# Mutating a minibinder against a bacterial NUDIX hydrolase

The surface covered on this bacterial NUDIX hydrolase comprised a stretch of strand and turn bearing a tryptophan, a polar loop, and the arginine-bearing start of a helix. Across it lay a 64-residue helical minibinder. All the structures and binding outcomes here came from computation, and none was measured.

Target sequence: MPMSDYVRRVRAKMGNEFLLMPSVTALVFDEQRRVLLVRPSHRDNVWVAPGGAVDPDEQPQDAVVREVWEETGLLVEPTELRGVFGGPEYRVWYANGDEVGYMMAVYECRATGGALKADGDEIGEARYFSAGELRSITLSRWARIIVPEMMAVRGPVLPRVTWRPITNH

Starting binder: LPDPDEQLTDFMASLPTEAERKRAFAVFQRRLRERGIDPDKLNANFTNAEMAAFLEAVRAEAQQ

This is the structural model for those sequences.
């Protein structure tokens, strides 16, 4: 995953320590309810939904439009916030020692312009998949959690709260 | 089998405690260094099957 100038400066100060990163993910559906997925150029047989880190001073809904545009050439309109996700299932360990926990705002989006084309640099392929087709590809760890559920149901998802205060008696 | 980068995250996530993760990652990085493998190039240095076998060896050593 390419590093913004901001994230690069933070890593220069903290090294490989755990970094909590705000991010966005786009669920772009076509008229047949197929979902847009991308395959990063350096990955073989691993698919994800378009998205990335929110830049400094950037609104999350703007970040999702920007990321879809940069990665796929499509212009989209966010139509619904489907949920905000984070926690241990969204942690990634990189072989260089970097450790990142993602907090992802997931937006449903509709294409309004542009022409579908992978950027050719960081994204090797972009295409729409039906729910059935998801069974014949490999999704990244976090995409496996989010994408099938979001295709199966409509509307926002509010995961159950599990935290409780500690009480001494 | 997912690619090597994805396998690393799946492997680390499967370890239940921070102590276990720290031990396994130290073993992982040491074994990479012994083979002269650039950690930024896992996908270029391992097939999916080779990475699975590599991680199984890491798991076995880290449990000692």
């Amino acid at each position: 995953m390419p590093m913004s100038d901001y994230v690069r400066r933070v890593r220069a100060k903290m090294g490989n320590e755990f970094l909590l990163m705000p991010s966005v993910t786009a669920l772009v559906f076509d008229e047949q309810r197929r979902v847009l997925l991308v395959r990063p150029s350096h990955r073989d047989n691993v698919w994800v939904a378009p998205g990335g880190a929110v830049d400094p001073d950037e609104q999350p809904q703007d970040a999702v439009v920007r990321e879809v545009w940069e990665e796929t050439g499509l212009l989209v309109e966010p139509t619904e916030l489907r949920g905000v996700f984070g926690g241990p299932e969204y942690r990634v360990w990189y072989a260089n020692g970097d450790e990142v926990g993602y907090m992802m705002a997931v937006y449903e989006c509709r294409a309004t312009g542009g022409a579908l084309k992978a950027d050719g640099d960081e994204i090797g392929e972009a295409r729409y998949f039906s729910a059935g087709e998801l069974r014949s590809i490999t999704l990244s760890r976090w995409a496996r959690i989010i994408v099938p559920e979001m295709m199966a149901v409509r509307g926002p998802v509010l995961p159950r709260v599990t935290w409780r205060p500690i009480t001494n008696h | 089998l997912p690619d090597p980068d994805e396998q690393l995250t799946d492997f680390m996530a499967s370890l239940p405690t921070e102590a276990e993760r720290k031990r396994a990652f130290a073993v992982f990085q040491r074994r990479l260094r012994e083979r002269g493998i650039d950690p930024d190039k896992l996908n270029a240095n391992f097939t999916n099957a080779e990475m699975a076998a590599f991680l199984e060896a890491v798991r076995a050593e880290a449990q000692q």

At the outset, the binder's D3, E6 and D10 faced the target's R43, R141 and R144. Binder T9, M12 and R21 met target W93, while binder L8, F25, F28, Q29 and P39 gathered around the target's turn at A95. Each mutant was made from, and compared with, the best design so far, called the reference.

1. Basically, T9N pushed predicted binding upward. In the binder's first helix, threonine had hydrogen-bonded to the backbone of target W93. Asparagine kept that bond and also packed against target V92 and W93, suggesting a closer fit to the strand, although binder D10 lost its salt bridge to target R141. This mutant became the reference.

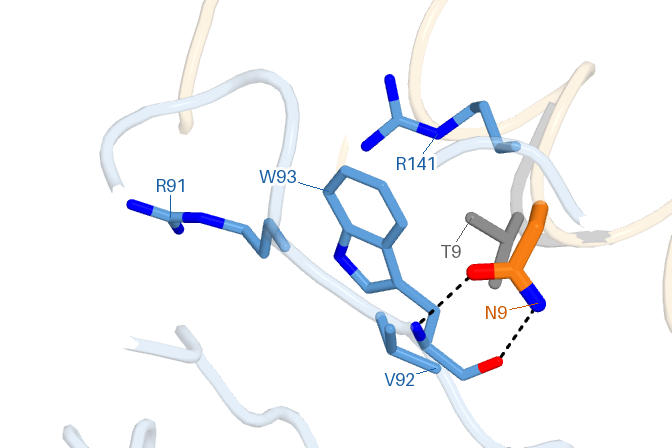
T9N, with the old side chain gray, the new one orange, and target R91, V92, W93 and R141 blue. Only one of the repeated predictions is pictured each time, with dashes for its possible hydrogen bonds; the description keeps to bonds found in a majority of the models.

2. E6Q with M12Y was predicted to make a far worse binder. In the first helix, E6 had formed salt bridges with target R43 and R144; glutamine lost these but kept the hydrogen bond to the target's R141 backbone. Tyrosine lay against target W93 as methionine had. The missing charge was a plausible cause, though the mutations were not separated.

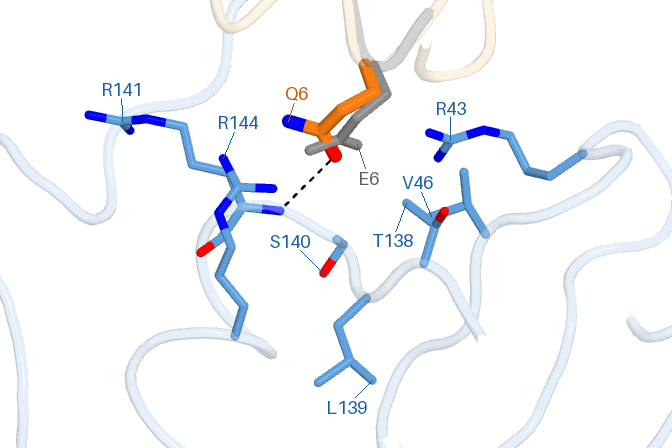
E6Q beside target R43, S140, R141 and R144.

3. The N9F mutant bound the target far worse in the model. Phenylalanine still touched target V92 but gave up both the packing and the backbone hydrogen bond at target W93. A ring with no polar group apparently could not replace the amide against this strand.

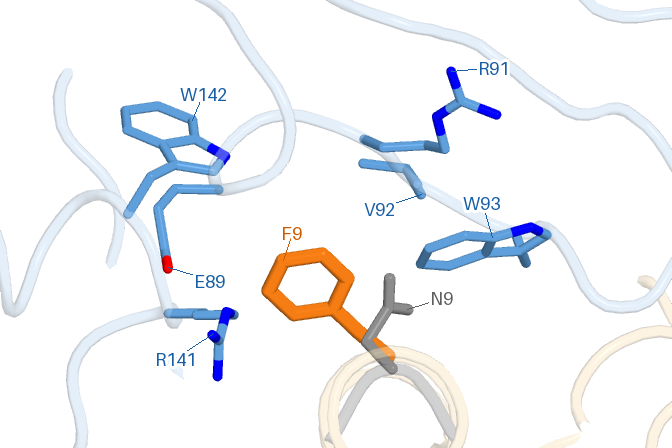
N9F near target R91, V92 and W93.

4. Applied to the reference, D3S with Q29S strongly disfavored predicted binding. D3, in the binder's opening loop, had paired with target R43 and hydrogen-bonded to the backbone of target D44; serine only grazed that loop. In the second helix, Q29 had reached the backbone of target A95, whereas serine found no lasting partner. Either loss could have mattered.

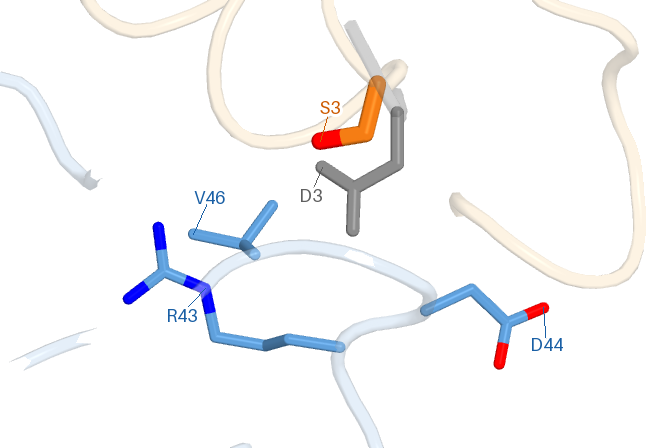
D3S beside target R43, D44 and V46.

5. The computed consequence of D3N was weakened binding. Asparagine retained the hydrogen bond to the target's D44 backbone but lost the salt bridge to target R43 and the packing against target D44 and V46. Since the side chains are nearly the same shape, charge was the likely difference.

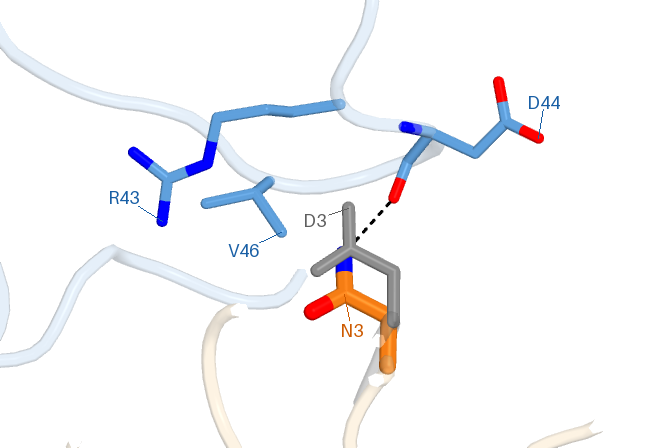
D3N with target R43, D44 and V46.

6. D5A with F25M pushed modelled binding upward. Alanine, in the first helix, rested against target R43 as aspartate had. In the second helix, methionine kept phenylalanine's contact with target G97 and exchanged target A95 for W93. A flexible, sulfur-containing chain often sits well against an indole, but neither mutation could be credited alone. Both joined T9N in the reference.

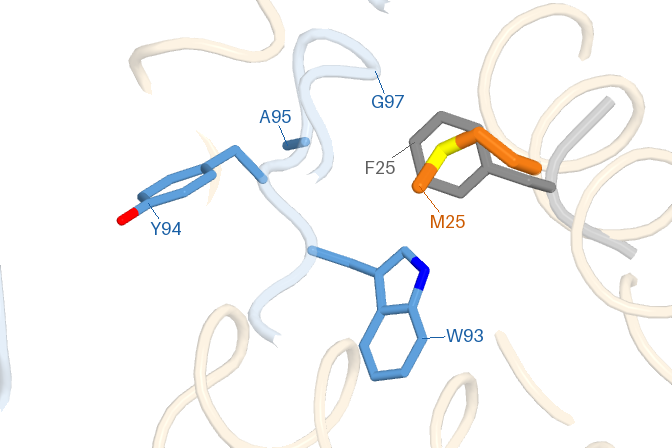
F25M near target W93, Y94, A95 and G97.

7. F28E came out as a far worse binder in the prediction. This second-helix phenylalanine had covered target A95, while glutamate made no persistent contact, and binder L8 also came away from that alanine. Putting a charge here probably disrupted the nonpolar patch that received the target's turn.

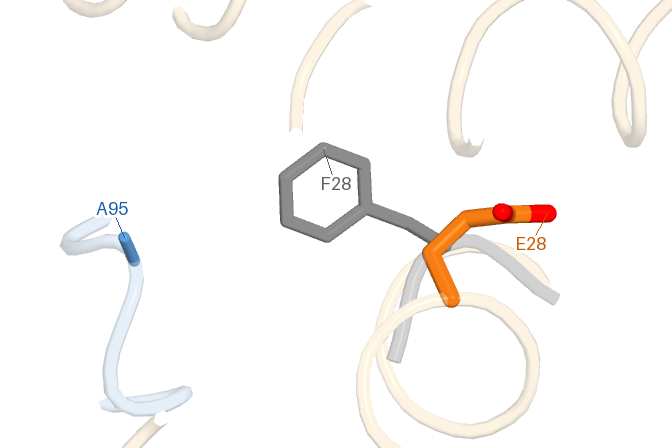
F28E beside target A95.

8. The D10N mutant was expected to bind about as well as the reference. Its first-helix salt bridge to target R144 became a hydrogen bond to the same arginine, so a neutral polar partner seemed sufficient here. The mutation was not carried forward.

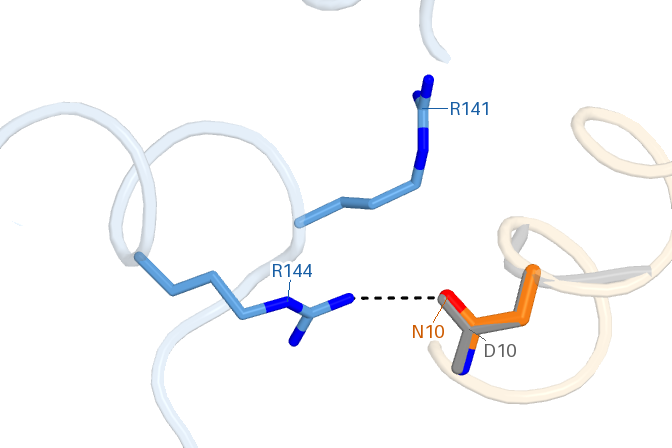
D10N with target R141 and R144.

9. Applied to the reference, D3G disfavored computed binding. Glycine merely brushed target D44, N45 and V46, and both the salt bridge to target R43 and the hydrogen bond to the target's D44 backbone disappeared. Removing the side chain presumably loosened the binder's hold on this loop.

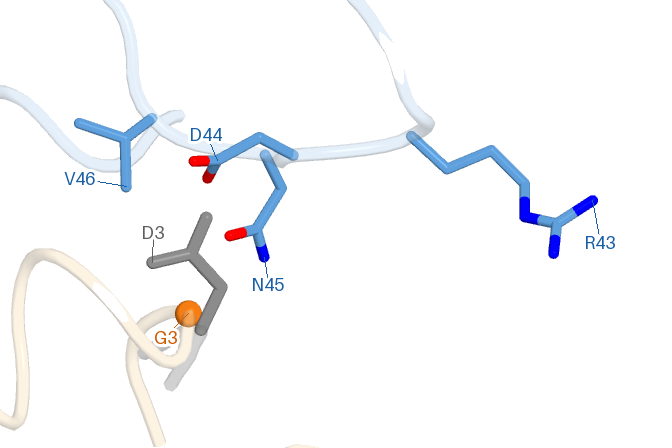
D3G near target R43, D44, N45 and V46.

10. The predicted consequence of M12N was greatly weakened binding. Methionine had simply leaned on target W93. Asparagine kept a contact there and added hydrogen bonds to target R91 and E99, but binder N9 and A13 no longer packed against the tryptophan. The new bonds may not have repaid that loss and the cost of stripping water from polar groups.

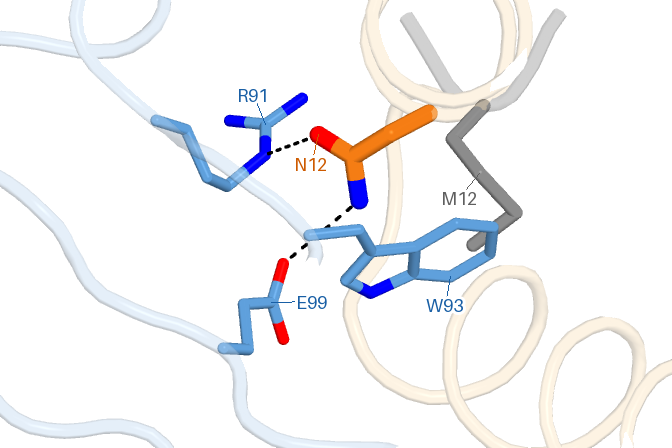
M12N among target R91, W93 and E99.

11. Basically, Q29E pushed predicted binding downward. The hydrogen bond to the target backbone moved from A95 to G97. Glutamine can donate a hydrogen bond whereas charged glutamate can only accept, which may have forced a less favorable arrangement at the turn.

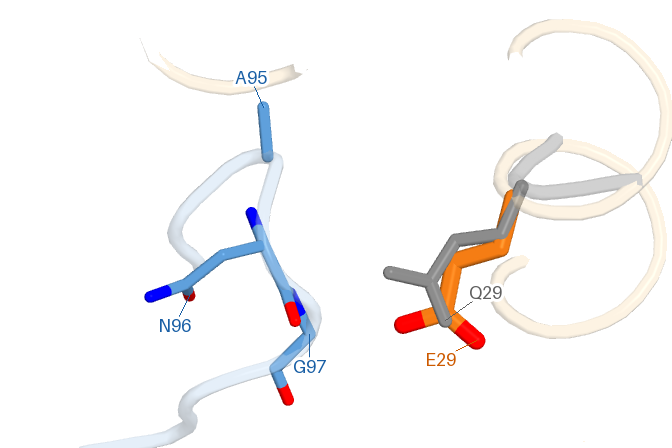
Q29E beside target A95, N96 and G97.

12. E6K with D40E was modelled as a far worse binder. Lysine lost the salt bridges to target R43 and R144 and the bond to the target's R141 backbone, touching target T138 instead. Binder D10 also parted from target R144. Binder loop position 40 only skimmed target N96 before and after, so suspicion fell on placing a positive charge among arginines, though E6K was not tested alone.

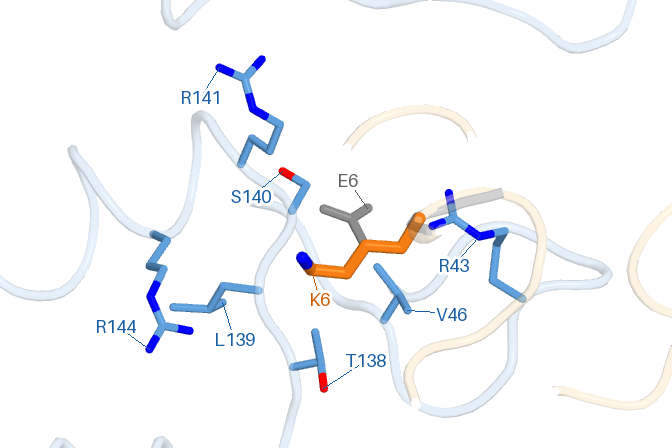
E6K with target R43, T138, R141 and R144.

13. The mutant carrying E6D and N9Q bound the target worse in the calculation. Aspartate kept the salt bridges to target R43 and R144 but lost the hydrogen bond to the target's R141 backbone. Glutamine still bonded to the backbone of target W93, yet its packing shifted from that residue to target R141. Binder D3 also lost much of its contact with the target loop. This comparison alone could not apportion the cost.

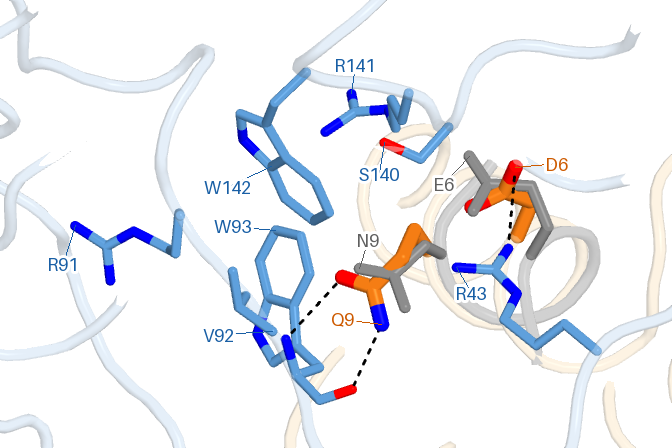
E6D and N9Q near target R43, V92, W93 and R141.

14. Applied alone to the reference, E6D was predicted to be binding-neutral. Aspartate held target R43 and the R141 backbone while releasing target R144, and binder D10 gained a salt bridge to target R141. Binder D3 shed the same contacts as in the preceding mutant but kept its salt bridge. That implicated N9Q in the earlier decline, at least alongside E6D. The reference retained E6.

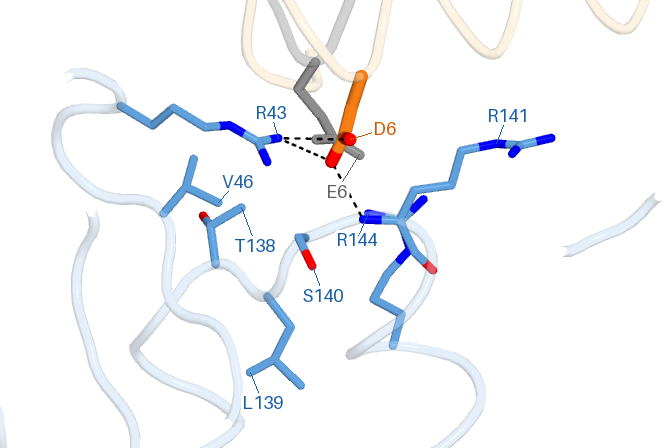
E6D beside target R43, S140, R141 and R144.

15. The modelled consequence of D10I with P39K was greatly weakened binding. Isoleucine lay against target R141, and target R144 lost its salt bridges to both binder positions 10 and 6. Lysine touched target A95 and N96 just as the loop proline had. Leaving the arginine unpaired or making the binder loop more flexible could each have contributed.

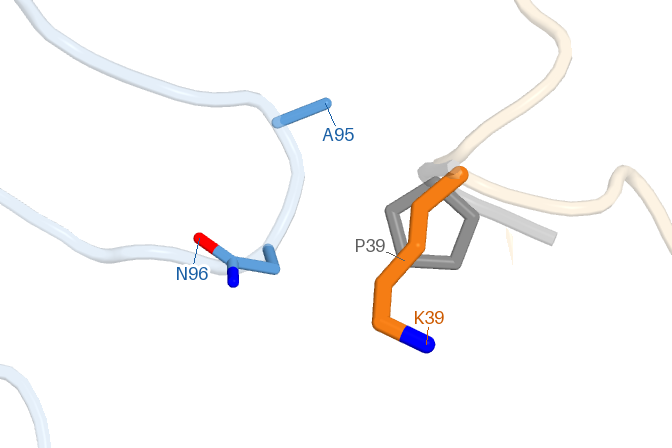
P39K beside target A95 and N96.

16. N9K with M12Y pushed predicted binding sharply downward. Lysine lost the hydrogen bond to the target's W93 backbone and brought a positive charge close to target R43. Tyrosine spread across target R91, V92 and W93 and bonded to target E99, while binder A13 and R21 left the tryptophan. Both mutants containing M12Y fared badly, but its own effect was never isolated.

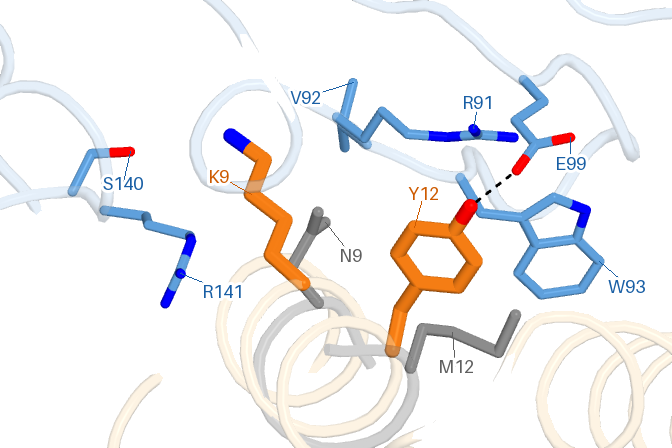
N9K and M12Y among target R91, V92, W93 and E99.

17. D3Q was computed to be a far worse binder. Glutamine bonded to the backbone of target H42, abandoning aspartate's contacts with target R43, D44 and V46. Binder N43 lost its own bond to that histidine's backbone, and binder A5 came off target R43. This wider disturbance may explain why glutamine cost more than asparagine or glycine.

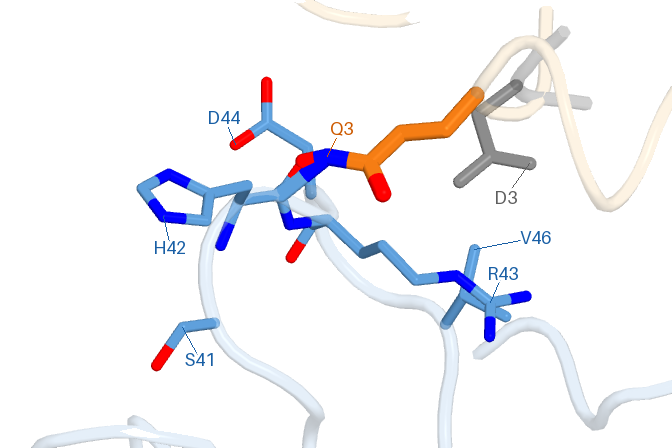
D3Q near target H42, R43, D44 and V46.

The best design was the sixth mutant, carrying D5A, T9N and F25M. It was predicted to bind far better than the starting binder, and its interface was modelled with confidence.

Final binder: LPDPAEQLNDFMASLPTEAERKRAMAVFQRRLRERGIDPDKLNANFTNAEMAAFLEAVRAEAQQ

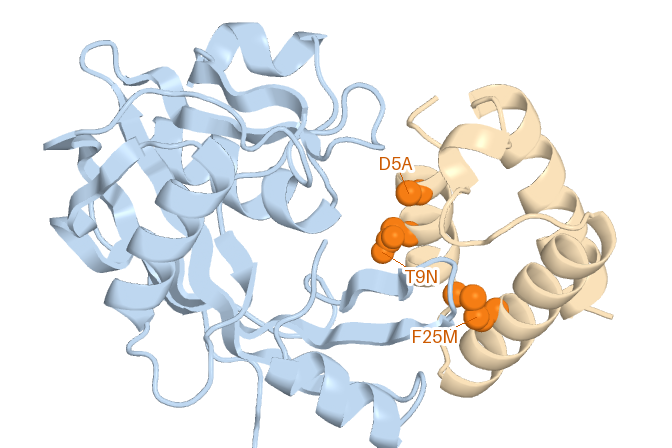
The final complex, with the target pale blue, the binder pale orange, and the D5A, T9N and F25M side chains as orange spheres.

Against the target's arginines, the predictions favored acidic side chains at binder positions 3 and 6: aspartate at 3, and either glutamate or aspartate at 6. Position 10 accepted aspartate or asparagine as a partner for target R144. Along the target strand, they favored asparagine at binder position 9, which combined a backbone hydrogen bond with close packing, and methionine at 12 against target W93. Methionine at 25 and alanine at 5 were favored as a pair. At the target's A95 turn, the preferred binder residues were a nonpolar F28 and a hydrogen-bonding Q29.

The predictions argued against removing the charge at binder position 3, placing larger side chains at 9, putting a small polar residue at 12, or introducing acids at 28 and 29. A neutral or positive residue at 6 also looked unfavorable, as did tyrosine at 12 and D10I with P39K, although that evidence came only from double mutants.